Recognition of a Halobacterial Output Domain by a Nanobody

The target was a halobacterial output domain-containing protein from an unclassified member of the Halobacteriales, and the binder was a 121-residue nanobody.

Target sequence: MSSENGDVYIMQDEDDEEWVSPTPARDAVVDALTEATDVEADAVEALDAYLDPADLRALLDGERADPLTFTVEGHEVTIDGEGEIQVA

Starting nanobody sequence: QVQLQESGGGLVQAGGSLRLSCAASGRIFSSGSMGWFRQAPGKEREFVAAIRLGSGSTNYADSVKGRFTISRDNAKNTVYLQMNSLKPEDTAVYYCAAKRFTRGILVIVYWGQGTQVTVSS

Backbone model:
């Protein structure tokens, strides 16, 4: 009935060897930005300020081929269909 | 899309057993995993057990290891959680989850609606 179903999370480590507690997808973007730039974690909004969550779900479900690119605090962020994040 | 339906929850005395079932309908990824999470009131949803659908490899949270067993019936697209030696701290809503493998850390997850397990002392 209600739809958390099909939401995007961090729920695996890099090797997919164990499941971890669900962590919001925003935290992956925050980690990528703070690693690559001087952006502070609390400057990053919820992801729906930058992208349509339906587009992200379609990308990770394999229904959309093109990566998603959006801007956070002046930096370009790209998420691909394999769930990898790049910051330019 | 994947839909997951849990069953088997209920009220049980401490030391007792329950078996949860999670039937999957829709497309299930052959390289994916299914598992169980639980959420007690006021707490975050926490991992309980998972099984890889291809290999059958299992993984358990430390708090349930030796007491809970996850298994699968691929012909029925169903996973089971056998819960033995139940304790009051096992009281929670139990959620079935399914995900596929991705190379990155972001993954789409499908959830069931949850089934209540209450363990009385």
């Amino acid at each position: 009935m209600s739809s958390e179903n099909g939401d995007v999370y961090i729920m695996q480590d890099e090797d997919d060897e164990e499941w971890v507690s669900p962590t919001p997808a925003r935290d992956a973007v925050v980690d990528a930005l703070t690693e690559a730039t001087d952006v502070e974690a609390d400057a990053v909004e919820a992801l729906d300020a930058y992208l349509d969550p339906a587009d992200l779900r379609a990308l990770l479900d394999g229904e959309r081929a093109d990566p998603l690119t959006f801007t956070v605090e002046g930096h370009e962020v790209t998420i691909d269909g394999e769930g990898e994040i790049q910051v330019a | 899309q994947v839909q997951l339906q849990e069953s088997g929850g209920g009220l049980v005395q401490a030391g007792g057993s329950l078996r949860l079932s999670c039937a999957a309908s829709g497309r299930i990824f052959s390289s994916g995993s299914m598992g169980w999470f639980r959420q007690a009131p006021g707490k975050e949803r926490e991992f309980v057990a998972a099984i890889r659908l291809g290999s059958g490899s299992t993984n358990y949270a430390d708090s349930v290891k030796g007491r809970f067993t996850i298994s699968r019936d691929n012909a029925k697209n169903t996973v089971y959680l056998q819960m033995n030696s139940l304790k009051p701290e096992d009281t929670a809503v139990y959620y079935c989850a399914a995900k596929r493998f991705t190379r990155g850390i972001l993954v789409i997850v499908y959830w069931g609606q949850g089934t209540q397990v209450t363990v009385s002392s």

Residues are numbered sequentially along each chain, without an antibody numbering scheme. All structures and binding effects described here were computed, and none was tested by experiment.

The site combined strand, helix and loop surfaces of this acidic protein. In the starting model, the nanobody's third complementarity-determining region (CDR3) made backbone hydrogen bonds with the target strands containing Y9 and G83, and reached the helical target residues A28 and L60. Nearby, target W19 projected from a loop toward the nanobody's framework, CDR1 and CDR2.

1. V107A was predicted to weaken binding greatly relative to the starting design. In CDR3, V107 had paired its backbone with target Y9 and rested against target M11; with alanine, no reliable complex emerged. Alanine can form the same backbone bonds, so the loss probably reflected reduced nonpolar contact or a weaker preference for an extended strand.

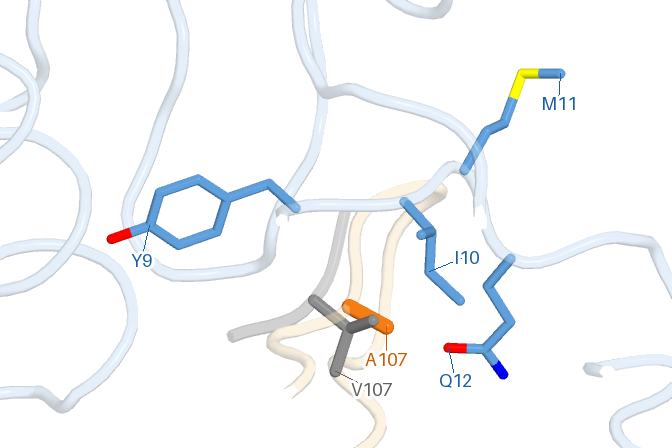
V107A is shown near target Y9, I10, M11 and Q12, with the old side chain in gray, the new one in orange and target residues in blue. Each close-up shows one of several predicted models, with close polar atoms joined by dashes; some don't hold up in repeat predictions, and the text doesn't count them.

2. With V109P, the nanobody was much less likely to bind, by the model. V109 of CDR3 had made backbone hydrogen bonds to target G6 and D7 while contacting Y9 and M11. The variant could not be placed with confidence, plausibly because proline lacks an amide hydrogen and disrupts strand pairing.

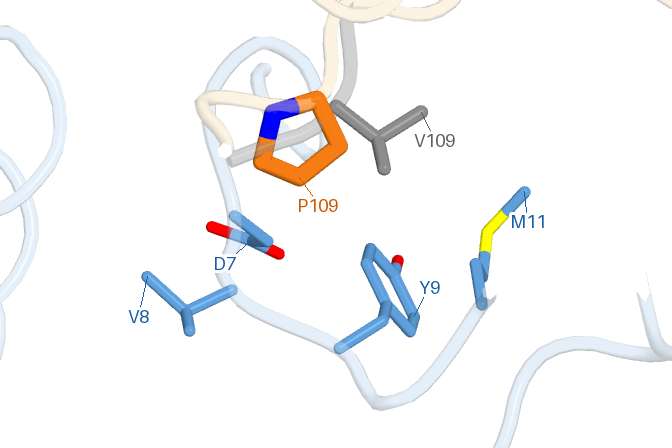
V109P, laid onto the earlier design's pose, is shown with target D7, V8, Y9 and M11.

3. F29Q was expected to hurt binding severely. F29 of CDR1 had only grazed target D61, so its contacts did not explain why the variant lacked a dependable binding mode. The aromatic ring may instead have supported the shape of CDR1.

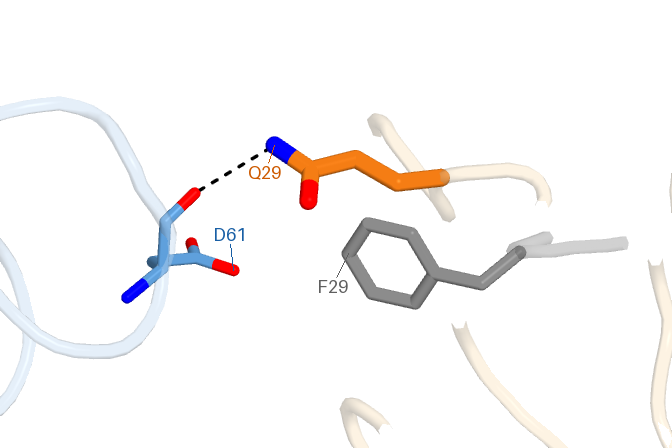
F29Q is shown beside target D61.

4. The G104R design was predicted to bind far more weakly. The backbone of G104, in CDR3, had hydrogen-bonded to target Q12 and to the backbone of target E82. Arginine left the complex poorly defined despite the acidic surroundings, suggesting that space or backbone geometry mattered more here than charge.

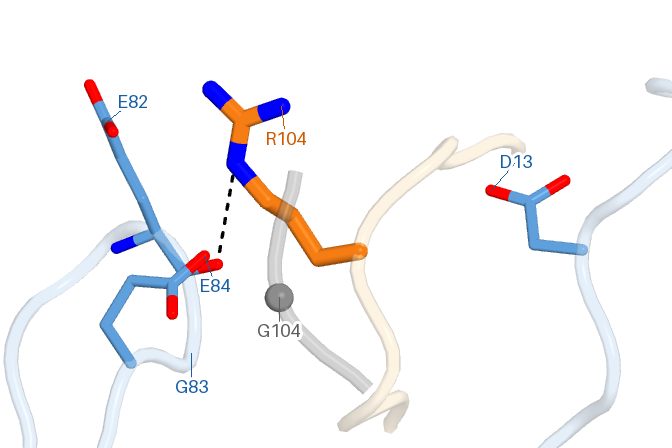
G104R is shown with target D13, E82, G83 and E84.

5. M34D was predicted to weaken binding sharply, and the starting design remained the best so far. M34 of CDR1 had made only marginal contact with target W19, yet the variant yielded no convincing complex. This position usually points into the nanobody core, where a buried charge could destabilize the fold.

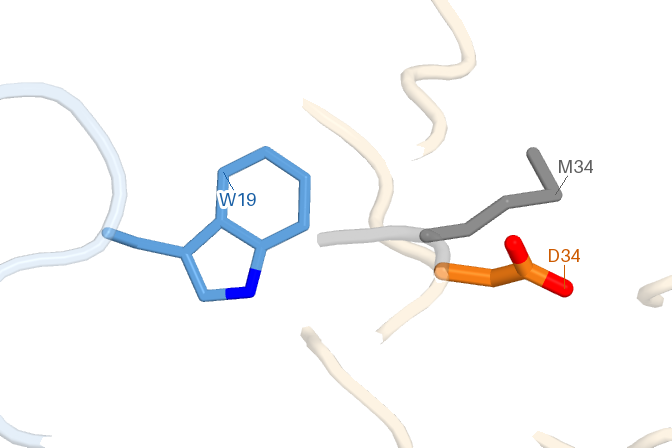
M34D is shown near target W19.

6. I108L was predicted to strengthen binding and was carried forward. I108 of CDR3 had lain against target G6, R57, L60 and D61. Leucine retained these neighbors and added target D7. The two side chains are equal in size, so branching farther from the backbone probably gave a better fit between strand and helix.

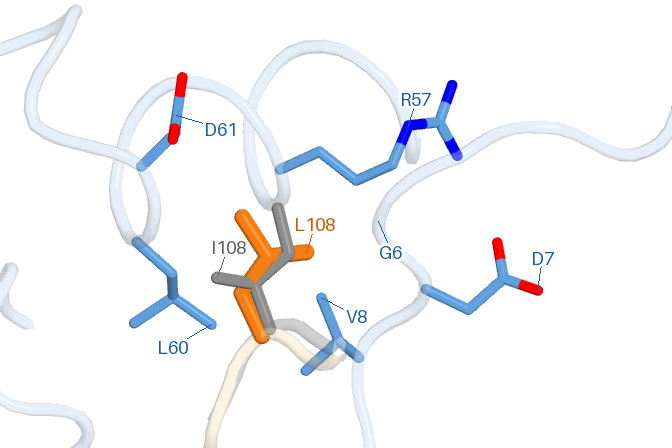
I108L is shown among target G6, D7, V8, R57, L60 and D61.

7. Added to I108L, F101D was expected to help, and the pair became the best design so far. F101 of CDR3 had leaned on target E17, whereas aspartate made no persistent contact. Nanobody R100 gained contact with target D61, although hydrogen bonds from nanobody S33 to target W19 and between the backbones of nanobody R103 and target E82 were lost. These exchanges did not clearly explain the gain; a polar residue may simply have suited an exposed position.

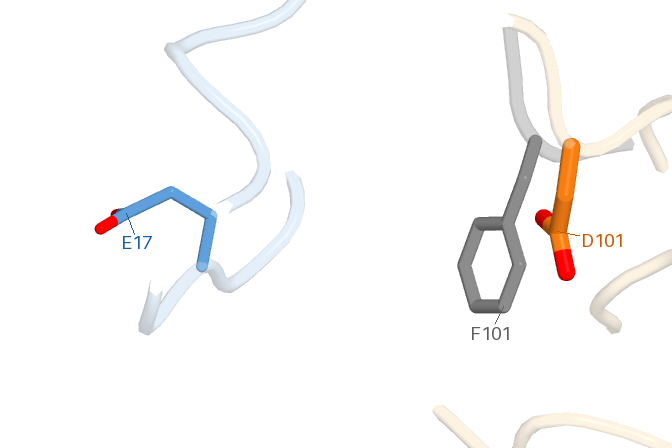
F101D is shown beside target E17.

8. G104S made binding much less likely, by the model, than in the best design so far. A serine hydrogen bond to the backbone of target E82 replaced glycine's backbone pairing there. Nanobody T102 gained a bond to target Q12 but lost contact with E82, and nanobody R100 lost its hold on target L60 and D61. Even a small side chain apparently rearranged the loop.

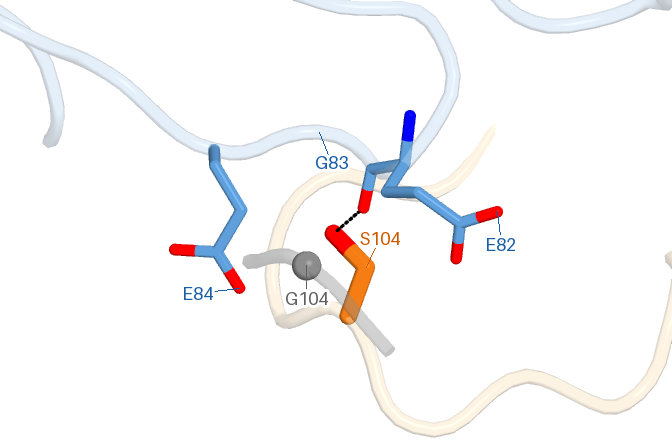
G104S is shown with target E82, G83 and E84.

9. I105R left predicted binding essentially unchanged and was not kept. I105 of CDR3 had touched target I10, A28 and I85 and paired with the backbones of M11 and G83. Arginine preserved the I10 contact and G83 pairing and formed a salt bridge with target D31, while nanobody Y110 gained contact with target N5. The new interactions may have offset those lost.

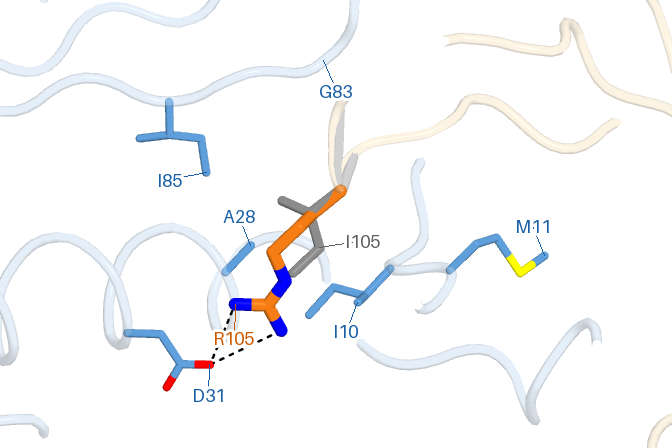
I105R is shown with target I10, M11, A28, D31, G83 and I85.

10. G104K was expected to hurt binding greatly. Glycine had paired with the backbone of target E82, but lysine, like arginine, gave no trustworthy arrangement of the two proteins. A long, flexible side chain seemed no easier to accommodate at this point in CDR3.

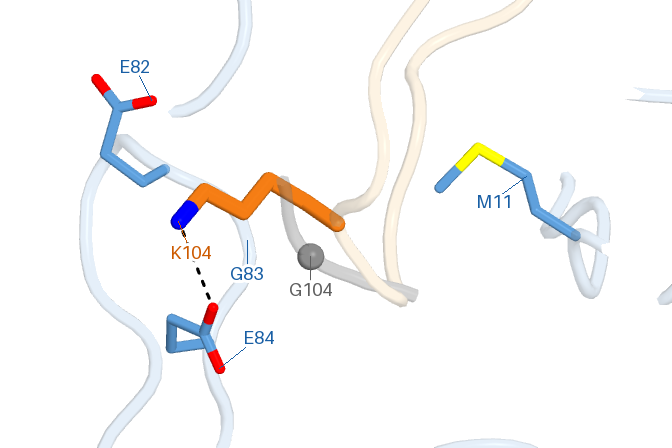
G104K is shown with target M11, E82, G83 and E84.

11. The I105T design was predicted to bind about as well as the best design so far, which kept isoleucine. Threonine retained only the backbone pairing with target G83, giving up the interactions with I10, M11, A28 and I85. Taken with I105R, this suggested that the backbone at 105 mattered more than the side chain.

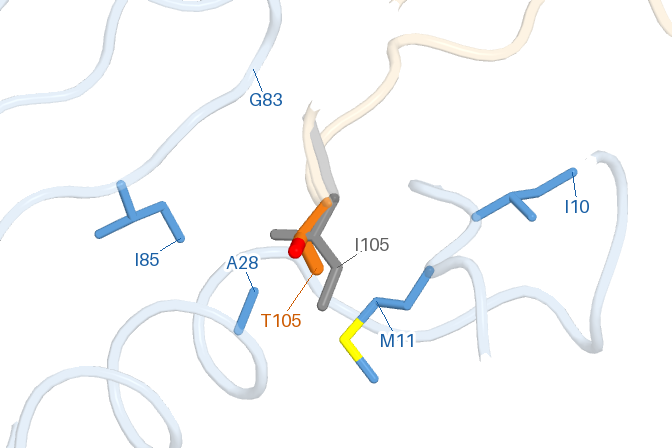
I105T is shown with target I10, M11, A28, G83 and I85.

12. R27Q was expected neither to help nor to hurt, and was not adopted. R27 of CDR1 had formed a salt bridge with target D61 and a hydrogen bond to its backbone; glutamine merely brushed target E63. The ion pair probably contributed little, as is common where water competes for exposed charges.

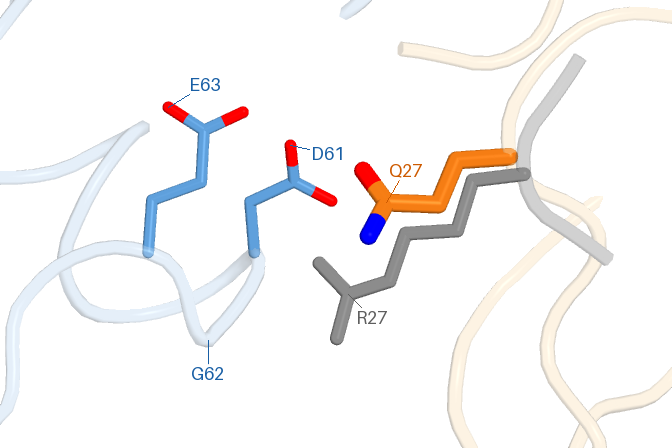
R27Q is shown near target D61, G62 and E63.

13. V107L was predicted to weaken binding. Leucine preserved both the backbone pairing with target Y9 and the contact with target M11, so no lost interaction accounted for the decline. Since alanine had also fared poorly, valine's intermediate size and strand-favoring beta branch probably suited this position.

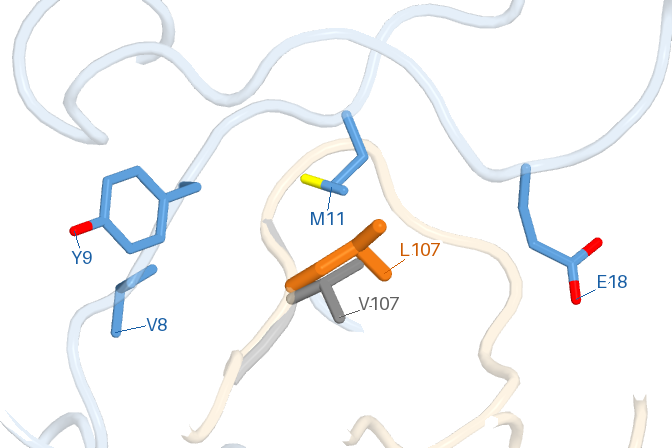
V107L is shown with target V8, Y9, M11 and E18.

14. With A50R, the nanobody was predicted to bind more tightly, and this substitution joined I108L+F101D in the best design so far. A50 of CDR2 had touched target W19. Arginine maintained that contact and reached the backbone of target E17 with a hydrogen bond. Nanobody R52 also gained a salt bridge and a hydrogen bond with target D16, while nanobody A97 lost contact with W19. A long, cationic side chain apparently complemented this acidic loop.

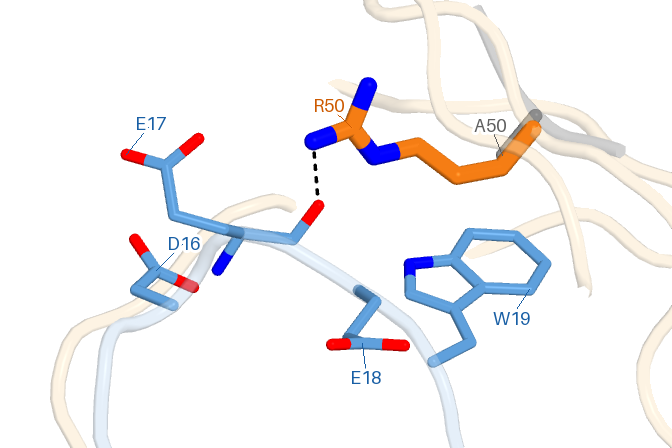
A50R is shown with target D16, E17, E18 and W19.

15. G104N was predicted to bind far more weakly than the new best design. Asparagine touched target E82 and bonded to the backbone of G81, but glycine's pairing with E82 disappeared. Nanobody T102 and R103 lost interactions with E82, and R50 lost its bond to target E17. New contacts from nanobody R100 to target D61 and from L106 to target I10 evidently did not compensate.

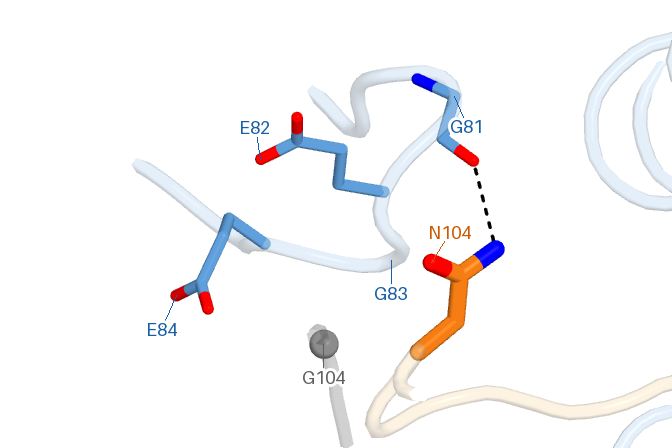
G104N is shown with target G81, E82, G83 and E84.

16. For L106F, the model indicated a much lower likelihood of binding. L106 of CDR3 had occupied a pocket lined by target V8, A25, A28, I79, G83 and I85, pairing with the G83 backbone. Phenylalanine kept all of this and reached target V29 and L60, while nanobody W111 gained contact with target M11. The extra neighbors may have signified crowding in a pocket better sized for leucine.

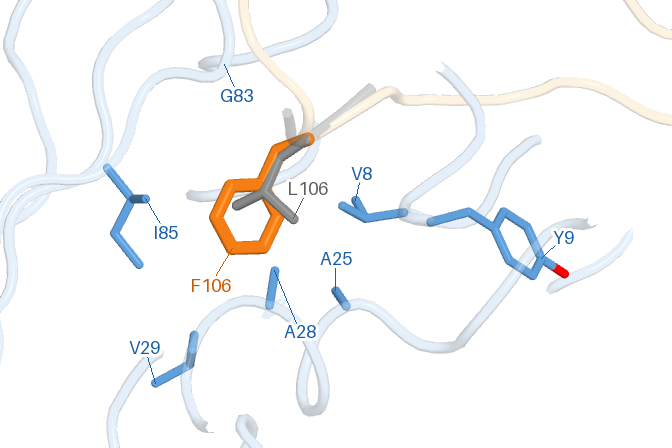
L106F is shown among target V8, Y9, A25, A28, V29, G83 and I85.

17. G104A was predicted to weaken binding greatly. Alanine touched target G83 and made a backbone hydrogen bond to target Q12, but lost the pairing with E82. As with serine, nanobody R100 lost target L60 and D61, and T102 lost E82. That a single methyl group was so costly suggested a need for glycine's compactness or its unusual backbone angles.

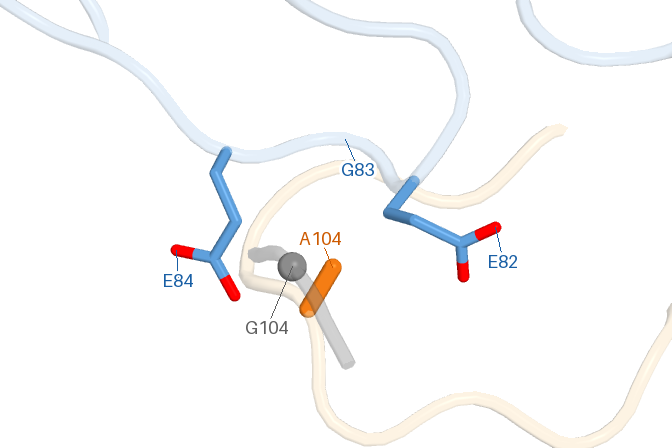
G104A is shown with target E82, G83 and E84.

The best design overall was A50R+F101D+I108L. It was predicted to bind much more tightly than the starting nanobody, and its interface was modeled with confidence.

Final nanobody sequence: QVQLQESGGGLVQAGGSLRLSCAASGRIFSSGSMGWFRQAPGKEREFVARIRLGSGSTNYADSVKGRFTISRDNAKNTVYLQMNSLKPEDTAVYYCAAKRDTRGILVLVYWGQGTQVTVSS

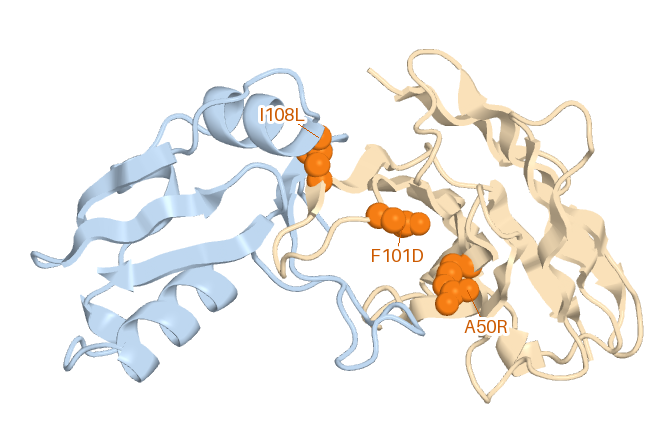
The final complex is shown with the target in pale blue, the nanobody in pale orange and side chains that differ from the start as orange spheres.

For this target, the predictions favored an extended CDR3 whose backbone paired with target D7, Y9, E82 and G83. Along it, they favored glycine at 104, leucine in the nonpolar pocket at 106, valines at 107 and 109 against target M11, and leucine at 108 beside target L60. Around target W19, the preferred nanobody combined the aromatic framework residues F37 and F47 with R50 and R52, which engaged the acidic loop. Aspartate was preferred to phenylalanine at 101, while positions 27 and 105 tolerated the polar alternatives tried.

The models argued against adding a side chain at 104, an aromatic ring at 106 or proline at 109, against shrinking or enlarging V107, and against polar replacements for nanobody F29 and M34. Throughout, predicted binding appeared to depend more on backbone geometry and side-chain fit than on simply adding contacts.